Recognition of a DUF7344 domain by a nanobody

The target, a DUF7344 domain-containing protein from Halegenticoccus, had the sequence: MAAENSELSGRDEVNDVSELLSNPRRQYVVEALDASDGDSVELAALVDDVRELEAADSGGVTDDRTAVALELHHVHLPKLADIGVATYDADRKRVTPDRTRVADLLRAAKEAYRLLSSDA

The starting nanobody, numbered sequentially rather than by an antibody scheme, was: QVQLQESGGGLVQAGGSLRLSCAASGTISSSSPMGWYRQAPGKEREFVATITGERSPVYADSVKGRFTISRDNAKNTVYLQMNSLKPEDTAVYYCAVTKEDDPDFVYWGQGTQVTVSS

In silico complex, binder last:
């Protein structure tokens, strides 16, 4: 059944969404990737985009650029690569998103967030 | 040039604690990140923690909540307090220093062995 082969099973998608929701910065990374153009994105540009998104939500306050760069490089991009959302060339500092997977995961995460917020 | 000297490794029982230190000689900007990597036998070296200045720590998920990185810029020294140690934490721990705004590490220490017995 082609409809059953959404590339993530229900359990796998729940794990991927849970991984994304566990860290707000990782959510901003996925948002920035979804909004980006071209085949790949430089880490430096992604860092700037994430900092801009965070500043918009925090009234202009954002972390040091170097700290954000290190967290994306060591934590978030490897995690996103593990769940197949992107590939990260750490030597070249370039991220190649799977744009369908990025969009799908972002939609699923936003729906999960909406449900959690309405229960509060 | 920068030289890094790790200390504080050793043998500890699971659940125990160790505190690693890494003193840097030479000129290091207070804005240059300092951090720790580890390498278990037969595995690739993996990120553990880094800190920019004295207050911007970043941790691998596997150690978050158990390890605390801190830095004394006056002494050019970074520390890793390791609590609730598990046998999976057994590795050689390497100190590293990077350039500002460049996540690649520039200088590596020689490493200190941490062995966690079950």
């Amino acid at each position: 059944m082609a409809a059953e082969n959404s590339e993530l099973s229900g359990r796998d998608e729940v794990n991927d969404v849970s991984e994304l929701l566990s860290n707000p910065r990782r959510q901003y990374v996925v948002e920035a990737l979804d909004a980006s153009d071209g085949d790949s994105v430089e880490l430096a540009a992604l860092v700037d985009d994430v900092r801009e998104l965070e500043a918009a939500d925090s009234g202009g306050v954002t972390d040091d650029r170097t700290a954000v760069a290190l967290e994306l490089h060591h934590v978030h991009l490897p995690k996103l690569a593990d769940i197949g959302v992107a590939t990260y060339d750490a030597d070249r500092k370039r991220v190649t998103p799977d744009r369908t997977r990025v969009a799908d995961l972002l939609r699923a995460a936003k729906e999960a967030y909406r449900l959690l917020s309405s229960d509060a | 040039q920068v030289q890094l000297q790790e200390s504080g490794g050793g043998l500890v029982q699971a659940g125990g604690s160790l505190r690693l230190s890494c003193a840097a000689s030479g000129t290091i900007s207070s804005s240059s990140p300092m951090g720790w990597y580890r390498q278990a036998p037969g595995k690739e070296r993996e990120f553990v923690a880094t800190i920019t200045g004295e207050r911007s720590p970043v941790y691998a998920d596997s150690v978050k909540g158990r390890f605390t990185i801190s830095r004394d810029n006056a002494k050019n020294t970074v520390y890793l307090q390791m609590n609730s140690l598990k046998p999976e934490d057994t590795a050689v721990y390497y100190c590293a220093v990077t350039k500002e705004d460049d996540p690649d590490f520039v200088y590596w220490g020689q490493g200190t062995q941490v062995t966690v017995s079950s």

The site centred on a helical stretch of the target, T66 to V75, with D64 in an adjoining loop, L43 in another helix and K93 on a strand. The nanobody met it with all three binding loops (CDRs) and several framework residues. All structures and outcomes here were computed from models of the interface, and none was measured. Each mutant was made from the working design, the best so far, and compared with it.

P33T in CDR1 with D101E in CDR3 gave a poorer predicted binder. The proline had rested against target T66 and L70, and the aspartate had hydrogen-bonded to T66. The mutant could not be placed reliably, so the fate of those contacts was unknown.

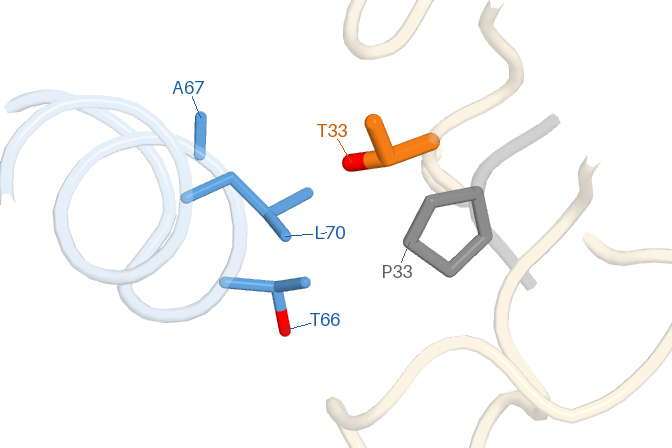
P33T beside target T66, A67 and L70, with the old side chain gray, the new one orange and target residues blue. These views use one predicted model apiece and draw its polar contacts as dashes; the discussion ignores those that don't recur across predictions.

T52N with Y59L, both in CDR2, was predicted to be damaging. The threonine had packed against target T66, while the tyrosine only grazed V75. Asparagine lacks threonine's methyl group and may have packed less well, but no dependable model emerged to show it.

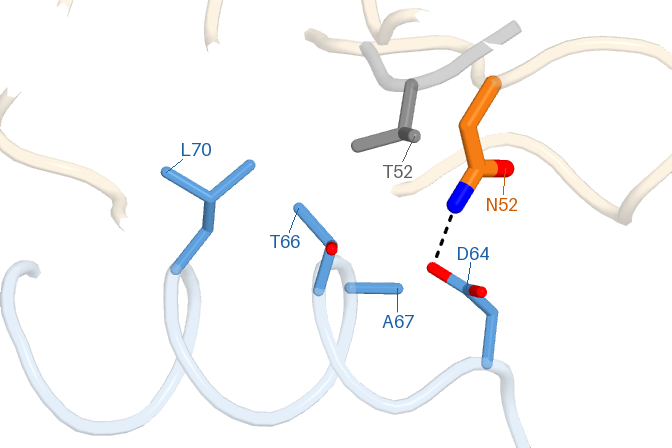
T52N near target D64, T66, A67 and L70.

P33S with T50M in CDR2 made a far better predicted binder and became the working design. Serine only brushed target T66 and L70, while methionine kept the packing on L70. Elsewhere, binder T52 gained a hydrogen bond to target D64 and framework F47 reached V75, although binder E54 came near the like-charged D64. The gain may have come from the nanobody settling differently on the helix.

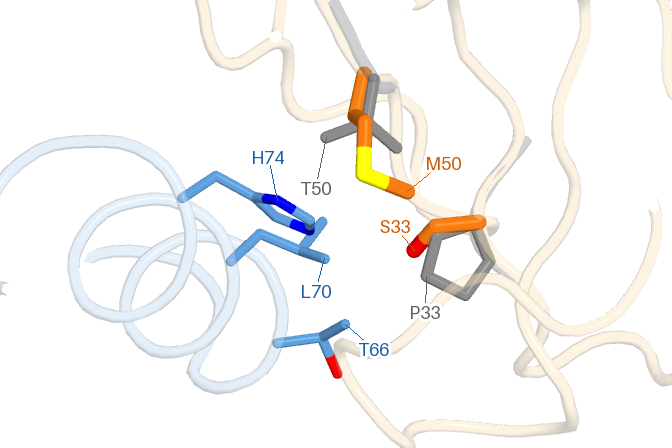
P33S and T50M with target T66, L70 and H74.

T52R with F105R in CDR3 was predicted to be severely damaging, and no reliable complex was obtained. The threonine had fitted against target D64, T66 and A67, and the phenylalanine against H74. Long, charged arginines probably suited these close contacts poorly, even with an aspartate nearby.

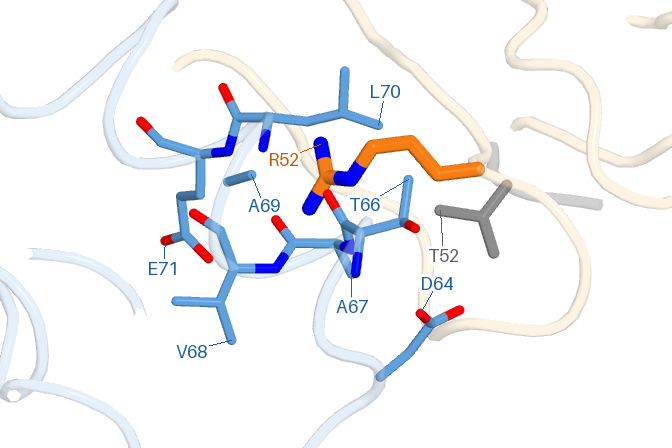
T52R laid onto the earlier design's pose, near target D64, T66, A67 and L70.

E100D with P103V, both in CDR3, was predicted to be advantageous, and both were carried forward. Residue 100 made no lasting contact in either form. Valine kept proline's contacts with target L70, H73 and K93 and its backbone hydrogen bond to H74, and also reached L43 and A69. Fuller occupation of this largely nonpolar pocket plausibly outweighed the loss of a salt bridge from binder D102 to target K93.

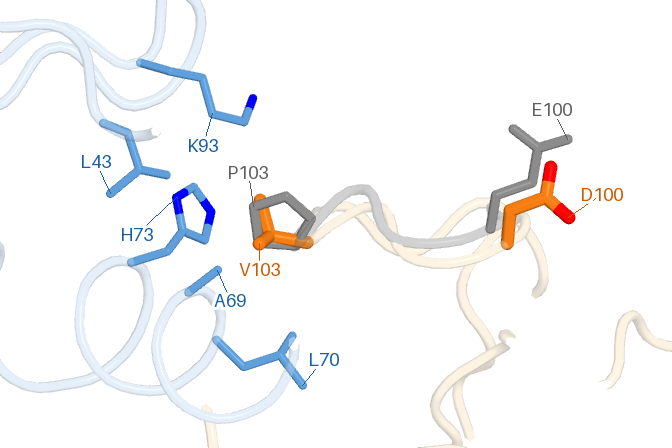
P103V and E100D, with target L43, A69, L70, H73 and K93.

M50T with R55G in CDR2 produced a better predicted binder, which became the working design. The restored threonine packed on target L70 as methionine had, and residue 55 had no steady contact before or after. Binder F105 gained packing on L70, while framework Y37 lost its packing on H74. These shifts did not reveal which mutation helped, but methionine was evidently dispensable.

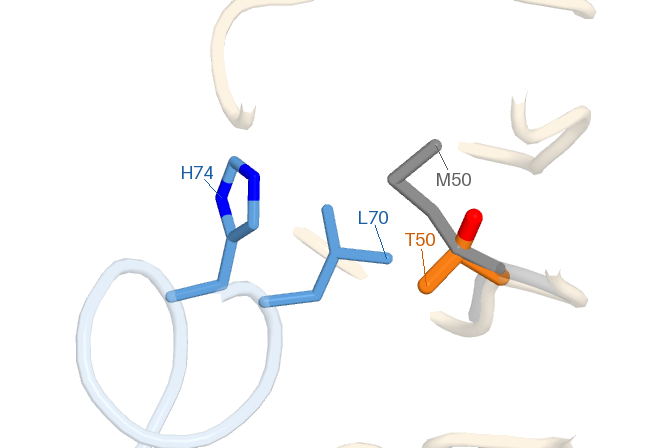
M50T beside target L70 and H74.

The mutant carrying T50S and E54D, both in CDR2, was a poorer predicted binder. Serine, a methyl group short, scarcely reached target L70. The aspartate remained near the negative charge of target D64 without glutamate's packing, and binder T52 and S56 lost their hydrogen bonds to D64. Both shortenings may have loosened the hold of CDR2.

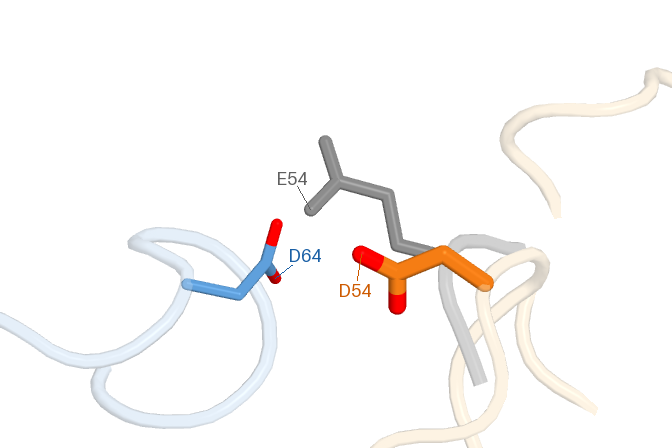
E54D beside target D64.

S33G with D104N in CDR3 was predicted to be damaging. Glycine gave up serine's light contact with target T66 and L70. Asparagine kept the hydrogen bond to target H73 but, being neutral, lost the salt bridge to K93. Binder D102 paired with that lysine instead, which apparently did not compensate in a mutant that also lost the CDR2 hydrogen bonds to D64.

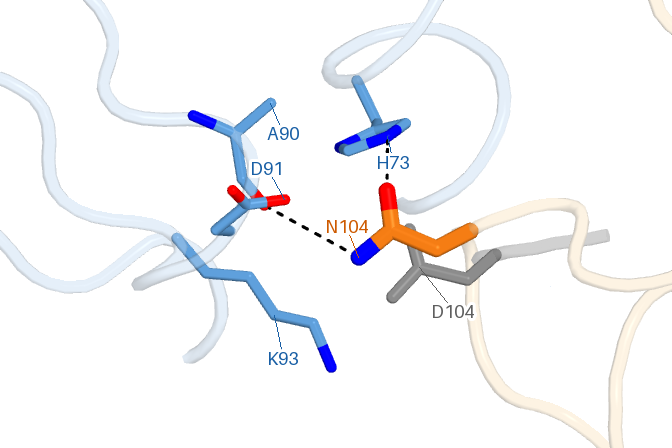
D104N with target H73, D91 and K93.

T50E with E54H gave a much poorer predicted binder. Glutamate still packed on target L70 and added a hydrogen bond to H74, while histidine removed the like-charge pairing with D64 but hardly touched it. However, binder V103 and D104 lost their hydrogen bonds to target H74 and H73, and F105 left L70. Apparent local gains thus seemed to come at the expense of CDR3.

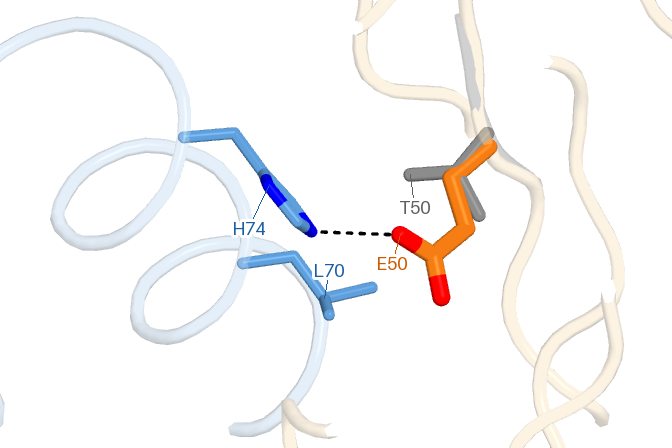
T50E beside target L70 and H74.

T50R with D101Y was predicted to be highly damaging and yielded no trustworthy pose. The threonine had lain against target L70, whereas the aspartate by then only skimmed T66. A charged group beside the leucine was a plausible cause, though the tyrosine could not be excluded.

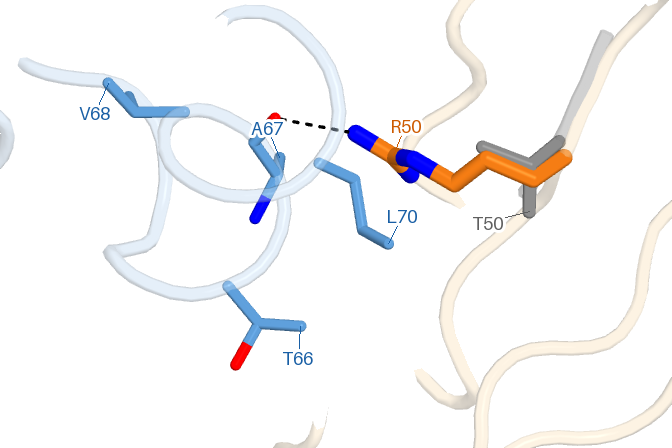
T50R near target T66, A67 and L70.

Combining T52G and S56D in CDR2 made a far poorer predicted binder. Both original hydroxyl-bearing residues had hydrogen-bonded to target D64. Glycine lost all steady contact, and the aspartate packed on A67 instead. An acidic target side chain needs hydrogen-bond donors, and this mutant removed them while adding a charge likely to repel it.

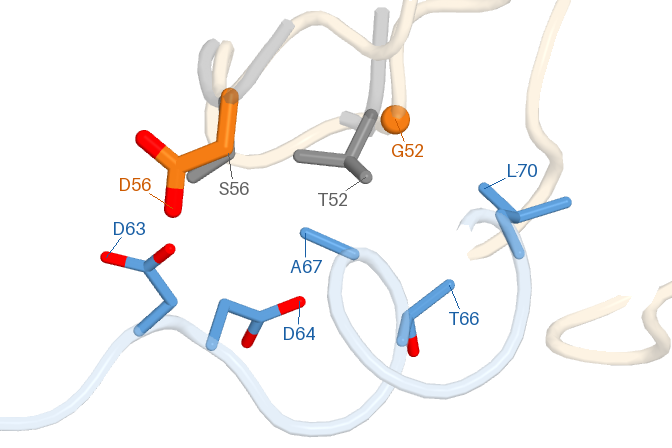
S56D and T52G with target D63, D64, T66 and A67.

Y59I with F105Y was predicted to be damaging. Isoleucine grazed target V75 just as tyrosine had. At 105, the new tyrosine retained contact with target H74 but lost L70, suggesting that the added hydroxyl kept the ring from lying against both.

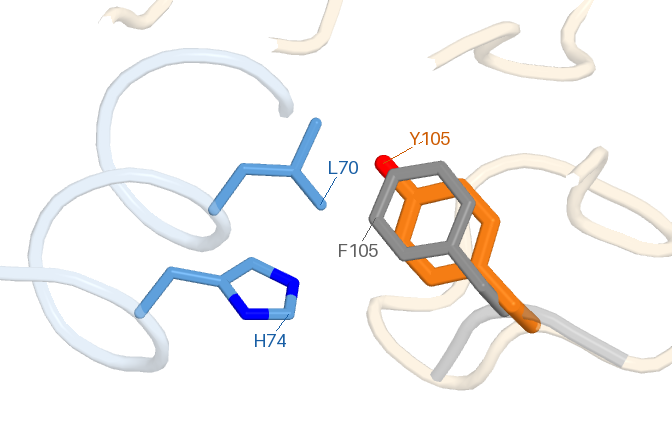
F105Y with target L70 and H74.

V58E in CDR2 with V103I was a much poorer predicted binder. V58 had packed on target A67 and E71. Glutamate kept A67 and formed a salt bridge to target R25, but sat near the acidic D63 and E71, where repulsion probably offset that gain. Isoleucine preserved most of valine's contacts at 103 but, despite its greater size, lost target L43.

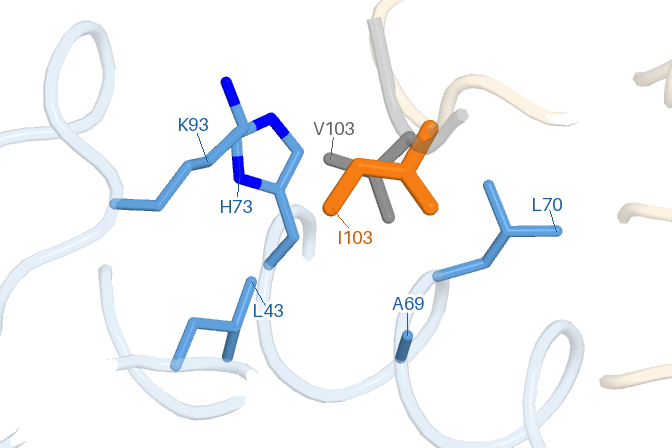
V103I among target L43, A69, L70, H73 and K93.

T52F with V103Y was predicted to be severely damaging, and the complex could not be modelled with confidence. Compact, branched residues had fitted against target D64, T66 and A67 at the first position, and between L43, L70 and H73 at the second. An aromatic ring was probably too bulky at one or both.

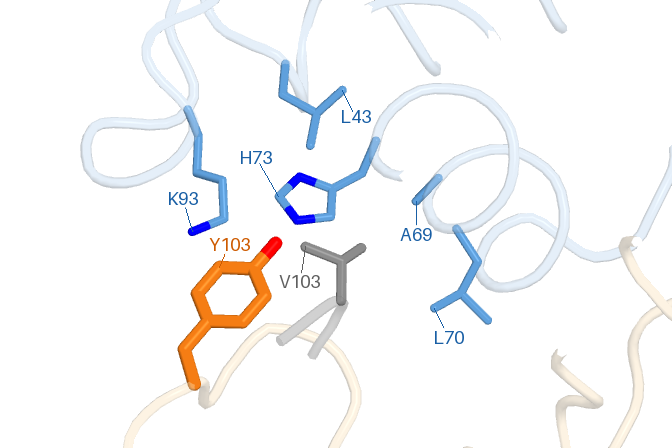
V103Y laid onto the earlier design's pose, among target L43, A69, L70, H73 and K93.

The double reversion D100E and V103P gave a poorer predicted binder. Residue 100 again made no steady contact. Proline lost target L43 and A69, and binder F105 lost L70, although the salt bridge from binder D102 to target K93 returned. This supported the inference that valine's packing mattered more than that ion pair, though the two mutations were never separated.

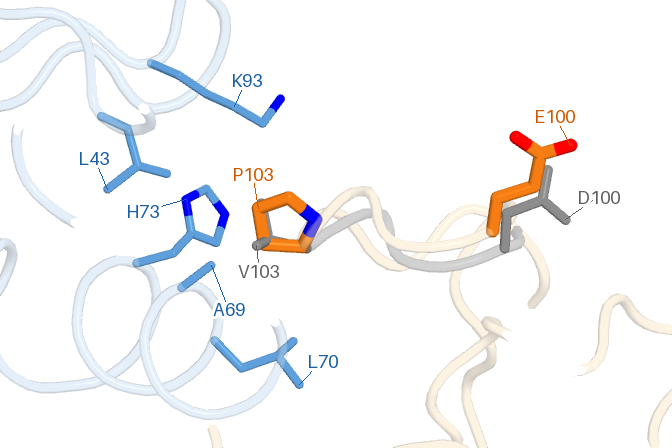
V103P and D100E, with target L43, A69, L70, H73 and K93.

Y59F with D101V was predicted to be tolerated, with no real change, and the working design stayed as it was. Old and new residues alike only skimmed the target, at V75 and T66 respectively. Neither the hydroxyl nor the charge appeared essential at these peripheral positions.

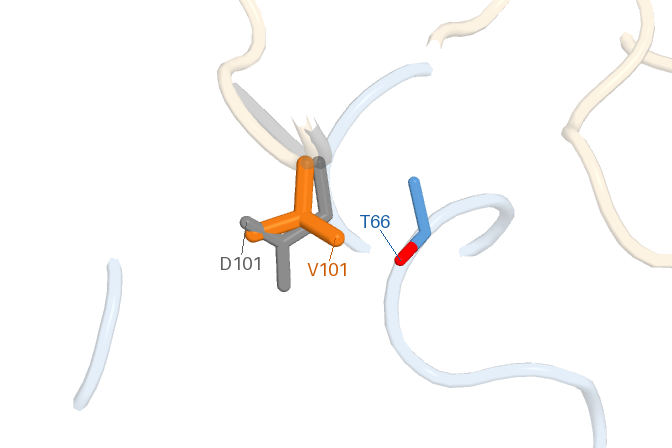
D101V beside target T66.

V103S with F105W made a far poorer predicted binder. Small, polar serine barely reached target L70 and K93 and lost the backbone hydrogen bond to H74. Tryptophan, though larger than phenylalanine, made only glancing contact with L70 and H74, and binder D104 lost its hydrogen bond to H73. CDR3 appeared to have lost its fit against the helix.

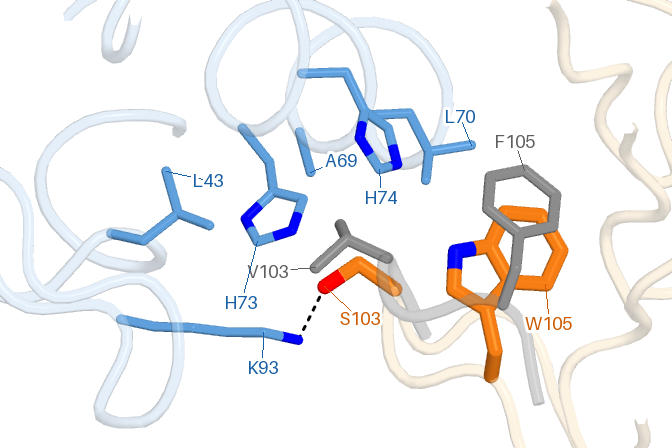
V103S and F105W with target L43, A69, L70, H73, H74 and K93.

The best design overall was the one reached with M50T and R55G. It differed from the start by P33S, R55G, E100D and P103V, and was a far better predicted binder with a confidently modelled interface. Its sequence was: QVQLQESGGGLVQAGGSLRLSCAASGTISSSSSMGWYRQAPGKEREFVATITGEGSPVYADSVKGRFTISRDNAKNTVYLQMNSLKPEDTAVYYCAVTKDDDVDFVYWGQGTQVTVSS

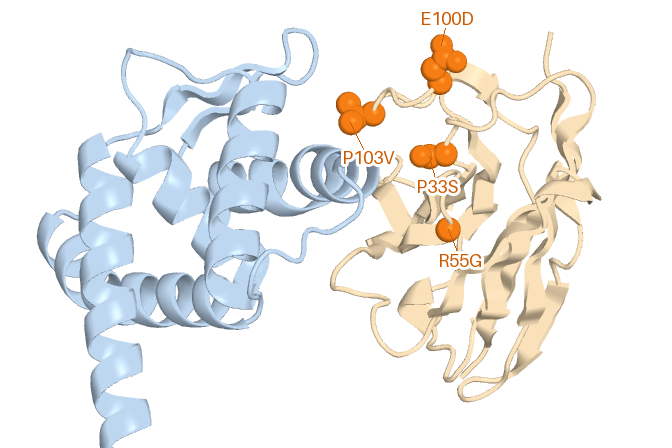
The final complex, with the target pale blue, the binder pale orange and side chains that differ from the start as orange spheres.

The predictions favored close, modestly sized packing around target L70. In the binder this meant valine at 103, reaching L43 and A69 while its backbone bonded to H74, phenylalanine at 105 against L70 and H74, and threonine at 50. Around this core they favored hydroxyl donors at 52 and 56 for target D64, an aspartate at 104 for H73 and K93, and a nonpolar valine at 58 against A67 and E71. Framework Y37 and F47 met target H74, and framework D61 paired with R26. Serine at 33 accompanied a large predicted gain despite little contact, while 59 and 101 allowed some variation.

Because mutations came in pairs, the individual preferences remained inferences. The predictions disfavored charged residues at 50, added acids at 56 or 58, loss of the charge at 104, replacement of T52, and either shrinking or enlarging the side chain at 103, as well as larger rings at 105. A new hydrogen bond or salt bridge did not rescue mutants that disturbed the existing fit.